# Minibinder substitutions against a MarR family regulator

The target is a MarR family winged helix-turn-helix transcriptional regulator from Actinomycetes.

Target sequence: MNVHERTNQWSSETVAASPMLAVIAAARVLESQVNEALSSVTLSLARLALLHRLADSTKPVGLKDLAEALGCSKSNASVLADRMLREGYLTRETDPADRRGVLLSLTPAGAAAHAAGFEVVARQQDEVFADVAPRDCDTLLQVLGQVTR

Starting binder: SRRRIVEMLKRVARFFVKRGNSDPKLITAYAEAALELSGVPESEWPDYVEEALRLVPRFQRQVAENGEIDPADQ

All structures and binding outcomes here come from prediction rather than measurement.

## R4S and R11W

The template, the best design so far, is initially the starting binder. Its first-helix Arg4 forms salt bridges with target Glu119 and Asp126, while its Arg11 rests against target His114, Ala115 and Phe118. R4S with R11W is predicted to weaken binding greatly. No reliable pose emerges; lost charge pairing or tryptophan's bulk could be responsible.

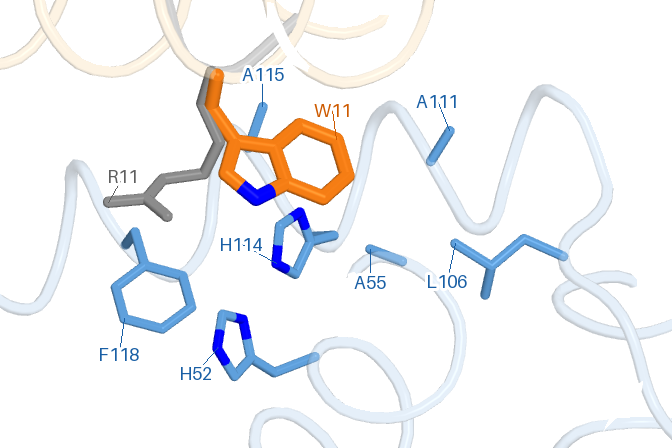
R11W overlaid on the template's pose near target His114, Ala115 and Phe118, with the old side chain gray, the new one orange and target residues blue. These views use one predicted model apiece and draw its polar contacts as dashes; the text counts only contacts that most of the models share.

## A34I and S38Q

On the binder's second helix, Ala34 sits against target Ala112, and Ser38 grazes target Ala116, Glu119 and Arg123. One would expect the A34I/S38Q variant to bind far more weakly than the template. Its placement is uncertain, perhaps because larger side chains crowd the target helix.

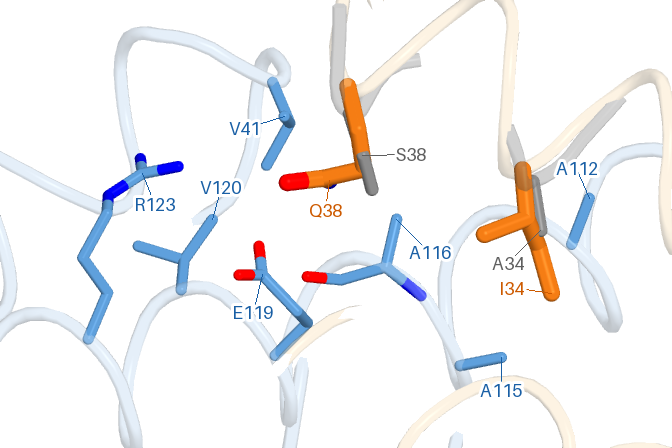
A34I and S38Q overlaid on the template's pose near target Ala112, Ala116 and Glu119.

## S38A

This candidate changes only binder Ser38, at the edge of the interface. Following S38A, the modelled binder holds the target more strongly and becomes the template. Ala38 merely brushes target Ala116 and Glu119, so the gain may reflect alanine's preference for helices.

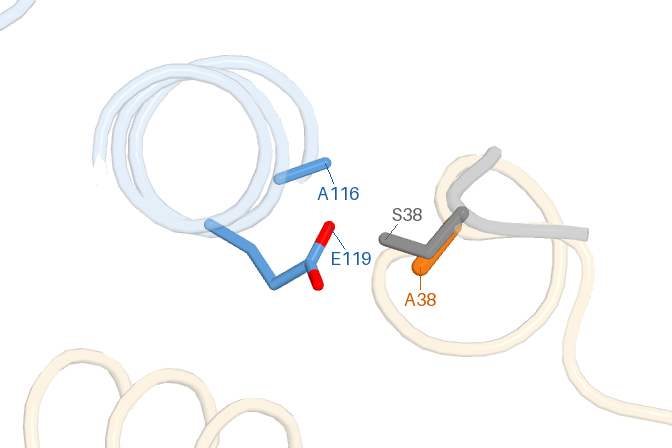
S38A beside target Ala116 and Glu119.

## V12E and L37I

Binder Val12 skims target Ala115, while binder Leu37 lies across target Ala112, Ala113 and Ala116. With the template as baseline, V12E with L37I sharply lowers predicted affinity. There is no dependable pose. Glutamate may bury a charge, or isoleucine's branching may fit the alanine patch poorly.

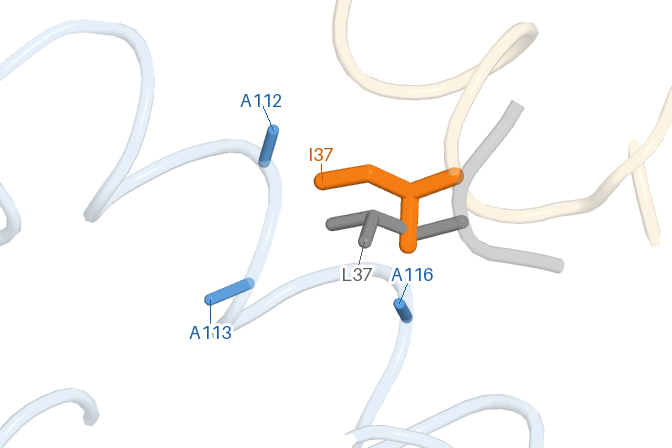
L37I beside target Ala112, Ala113 and Ala116.

## R11W and A38E

Binder Arg11 now meets target His114 and Phe118, and binder Ala38 lies near target Ala116 and Glu119. For R11W/A38E, the computed result is a large binding loss relative to the template. The complex is not confidently modelled. Tryptophan's bulk is again suspect, but the new glutamate could also repel target Glu119.

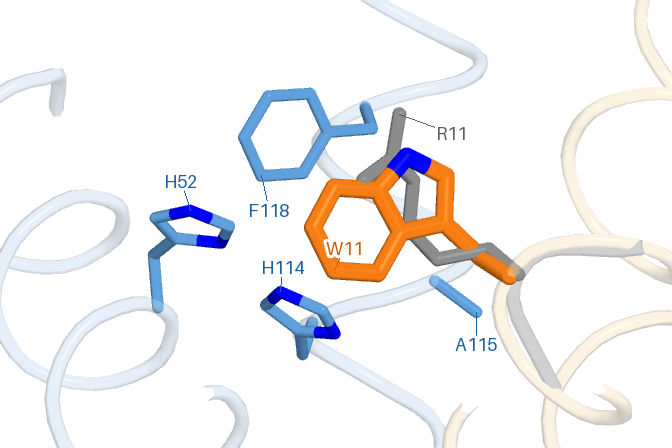
R11W overlaid on the template's pose near target His114 and Phe118.

## A33H

Ala33, on the binder's second helix, makes only glancing contact with target Ala112. A33H weakens predicted binding. Histidine reaches target Ala109 and Ala112, while binder Arg11 trades target His114 for Ala115 and binder Phe15 leaves target Ala55. These shifts do not clearly explain the loss.

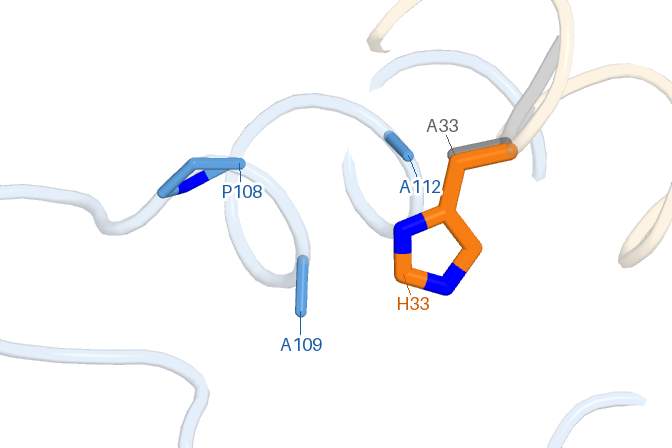
A33H beside target Pro108, Ala109 and Ala112.

## Y30S and P57A

Binder Tyr30 leans on target Pro108 and Ala111; Pro57, in the binder's third helix, has no lasting target contact. The Y30S/P57A variant is expected to bind much more tightly than the template, which it replaces.

Ser30 touches target Pro108 and hydrogen-bonds to its backbone, and binder Phe16 now reaches that proline too. The smaller residue may allow a closer fit, while removing the binder's proline may steady its helix. Their contributions cannot be separated.

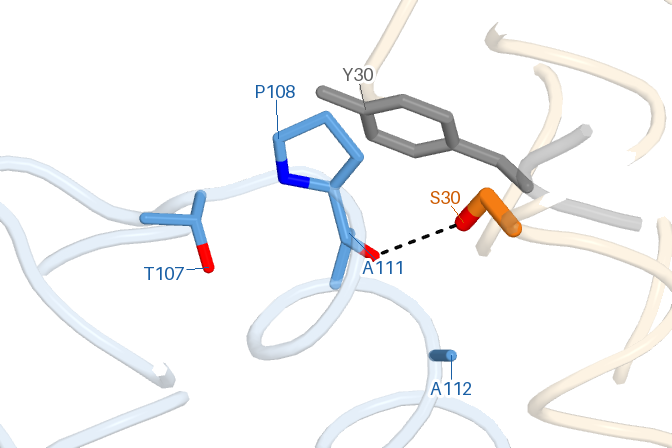
Y30S beside target Pro108 and Ala111.

## F15V and S30W

Binder Phe15 nestles against target Leu106 and Ala111, and binder Ser30 holds the backbone of target Pro108. Following F15V and S30W, predicted binding is far weaker, with no trustworthy pose. Valine may underfill a hydrophobic site, and tryptophan may crowd the proline.

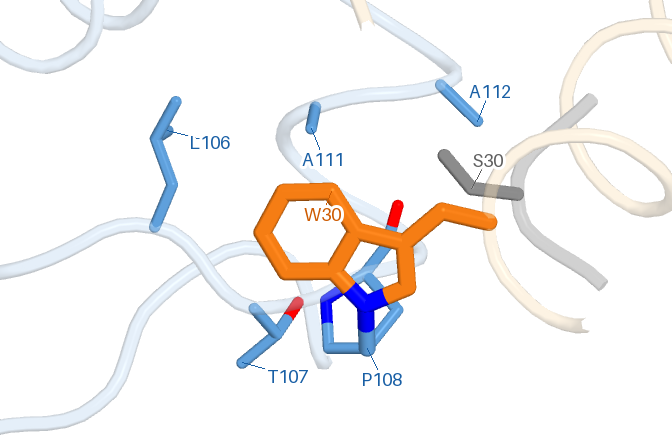
S30W beside target Leu106, Pro108 and Ala111.

## A33Y and A34I

Binder Ala33 and Ala34 both face target Ala112, the latter more closely. Against the template, A33Y with A34I greatly lowers computed affinity. The binder has no settled placement, plausibly because the helices cannot accommodate this much added bulk.

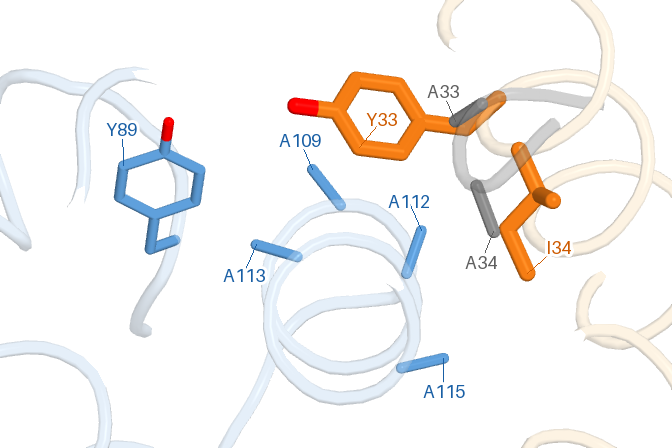
A33Y and A34I beside target Ala109, Ala112 and Ala113.

## R4Y and A33H

Binder Arg4 pairs with target Glu119 and Asp126 but also lies near the like-charged target Arg123. Binder Ala33 still grazes target Ala112. For R4Y/A33H, the predicted result is a binding gain, and this candidate becomes the template.

Tyr4 lies along target Glu119, Ala122, Arg123 and Asp126, hydrogen-bonding to the last, while His33 meets target Ala109 and Ala112. Tyrosine plausibly keeps a polar anchor without the repulsion. A33H alone lost ground on an earlier template, which points toward R4Y, but that substitution is never tested alone.

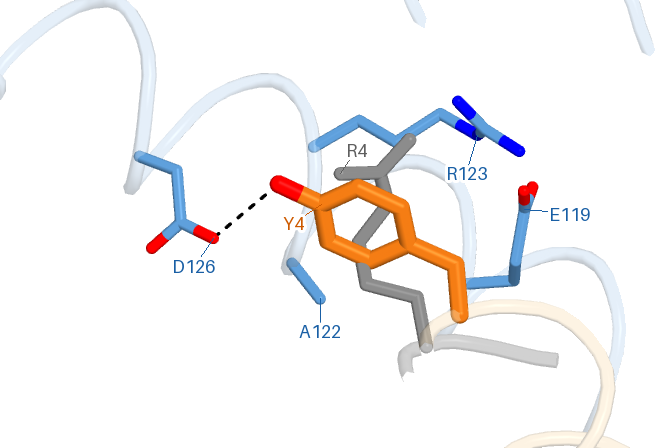
R4Y beside target Glu119, Ala122, Arg123 and Asp126.

## V12T and L37F

Binder Val12 lightly touches target Ala111 and Ala115, and binder Leu37 covers target Ala113 and Ala116. V12T with L37F is predicted to weaken binding substantially. Thr12 still skims target Ala115, and Phe37 adds target Tyr89 and Ala112, but binder Phe16 loses target Pro108. The larger ring may displace the binder, or threonine may disturb its core.

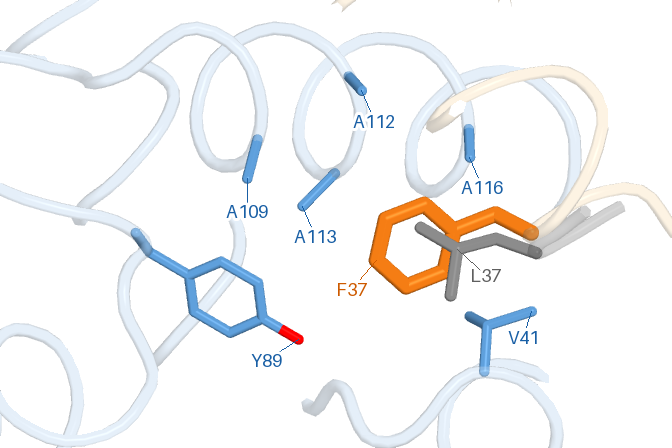
L37F beside target Tyr89, Ala112, Ala113 and Ala116.

## A34D and L37M

Binder Ala34 and Leu37 together cover target Ala112, Ala113 and Ala116. One would expect A34D/L37M to bind far more weakly than the template. No convincing pose is found. Aspartate against a nonpolar surface is a likely cost, though methionine may contribute.

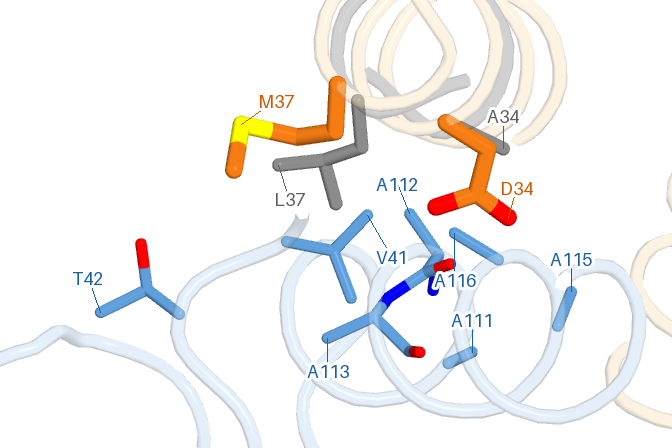
L37M and A34D overlaid on the template's pose near target Ala112, Ala113 and Ala116.

## F15I

Phe15, on the binder's first helix, contacts target Leu106 and Ala111. Following F15I, the modelled binder holds the target more weakly. Isoleucine keeps both contacts and adds target Ala55 and His114. However, binder Phe16 loses target Pro108, and binder Arg19 loses its hydrogen bond to target Ala55. The aromatic ring may seat this helix better.

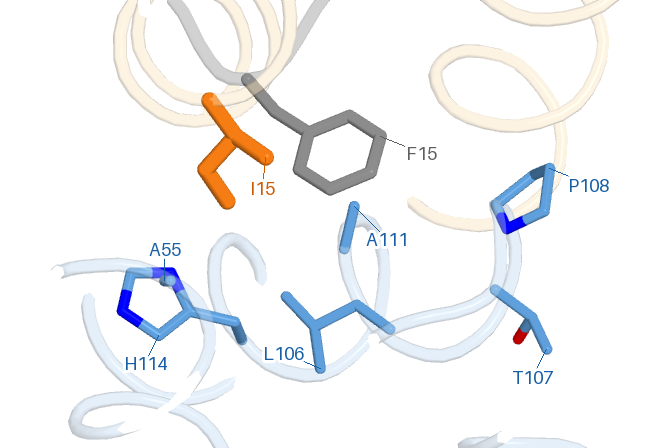
F15I beside target Ala55, Leu106, Ala111 and His114.

## E7R and R11Y

Binder Glu7 has no persistent target contact, while binder Arg11 rests on target Ala115 and Phe118. Relative to the template, E7R with R11Y lowers predicted affinity. Arg7 forms a salt bridge with target Glu119, and Tyr11 adds target His114. Meanwhile binder Arg3 and Tyr4 lose their salt bridge and packing, respectively, with target Asp126, which may outweigh those additions.

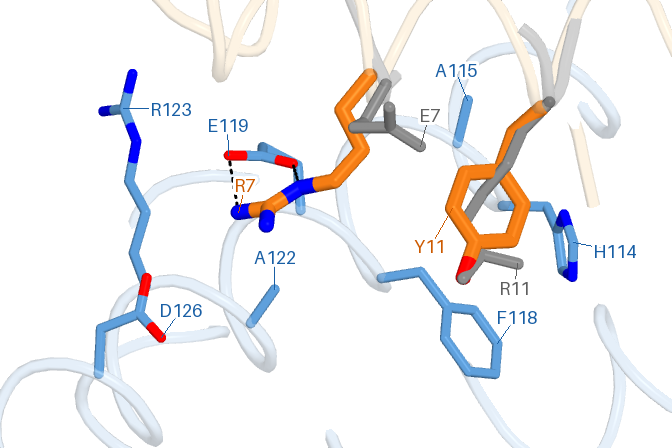
R11Y and E7R beside target His114, Phe118 and Glu119.

## K18I and S30Y

Binder Lys18 just reaches target Thr58, and binder Ser30 hydrogen-bonds to target Pro108. For K18I/S30Y, the computed result is a large binding loss. Ile18 settles against target Thr58, and Tyr30 against target Pro108 and Ala111. The serine's hydrogen bond and binder Phe16's contact with the proline both disappear, consistent with position 30 preferring a small residue, although K18I may share responsibility.

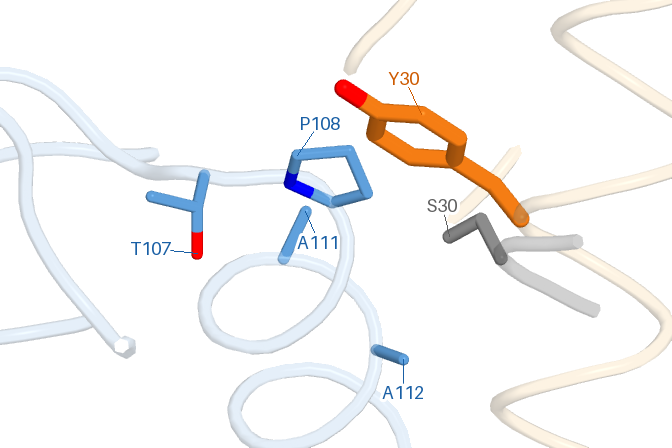
S30Y beside target Pro108 and Ala111.

## R19Y and L37F

Binder Arg19 hydrogen-bonds to the backbone of target Leu54, Ala55 and Ser57, while binder Leu37 covers target Ala113 and Ala116. R19Y with L37F greatly weakens predicted binding and leaves the pose unresolved. Tyrosine probably cannot reproduce arginine's spread of hydrogen bonds, and phenylalanine may again fit poorly.

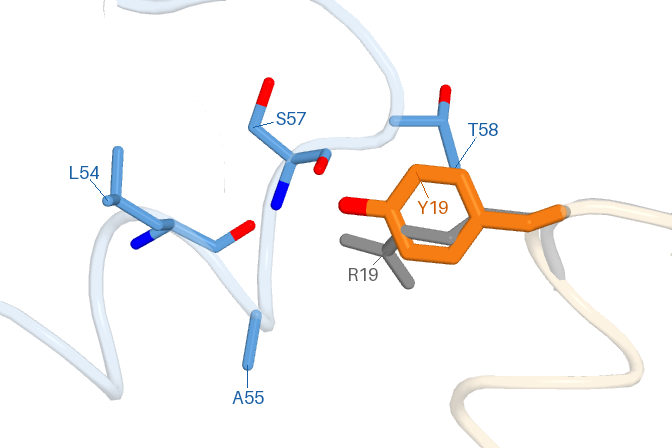
R19Y overlaid on the template's pose near target Leu54, Ala55 and Ser57.

## The resulting design

The best design carries R4Y, Y30S, A33H, S38A and P57A. It has a confidently modelled interface and is predicted to bind far better than the starting binder.

Final binder: SRRYIVEMLKRVARFFVKRGNSDPKLITASAEHALELAGVPESEWPDYVEEALRLVARFQRQVAENGEIDPADQ

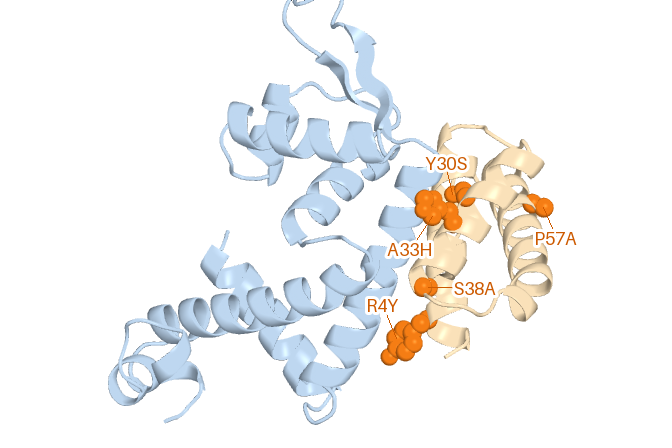
The whole final complex, with the target pale blue, the binder pale orange and side chains that differ from the start as orange spheres.

## What the target wants

The predictions favor two binder helices fitted closely against the target's alanine-rich helix, which runs from Pro108 through Asp126. On the first, binder Arg3 and Tyr4 offer polar partners for target Asp126, while Met8 and Arg11 lay long, flexible side chains around target Ala115. Aromatic binder Phe15 and Phe16 cover target Leu106 and Pro108, and binder Arg19 donates hydrogen bonds to the target backbone at Leu54, Ala55 and Ser57.

On the binder's second helix, the models favor a small hydrogen-bonding residue at 30, alanine at 34 and 38, and leucine at 37. Histidine at 33 is carried along without demonstrated benefit of its own.

The predictions discourage aromatics at binder positions 11, 30 and 37, polar replacements at 12, smaller branched residues at 15, and bulk or negative charge at 34 and 38. Most of this evidence comes from paired substitutions, so individual preferences remain tentative, and added contacts alone do not ensure stronger predicted binding.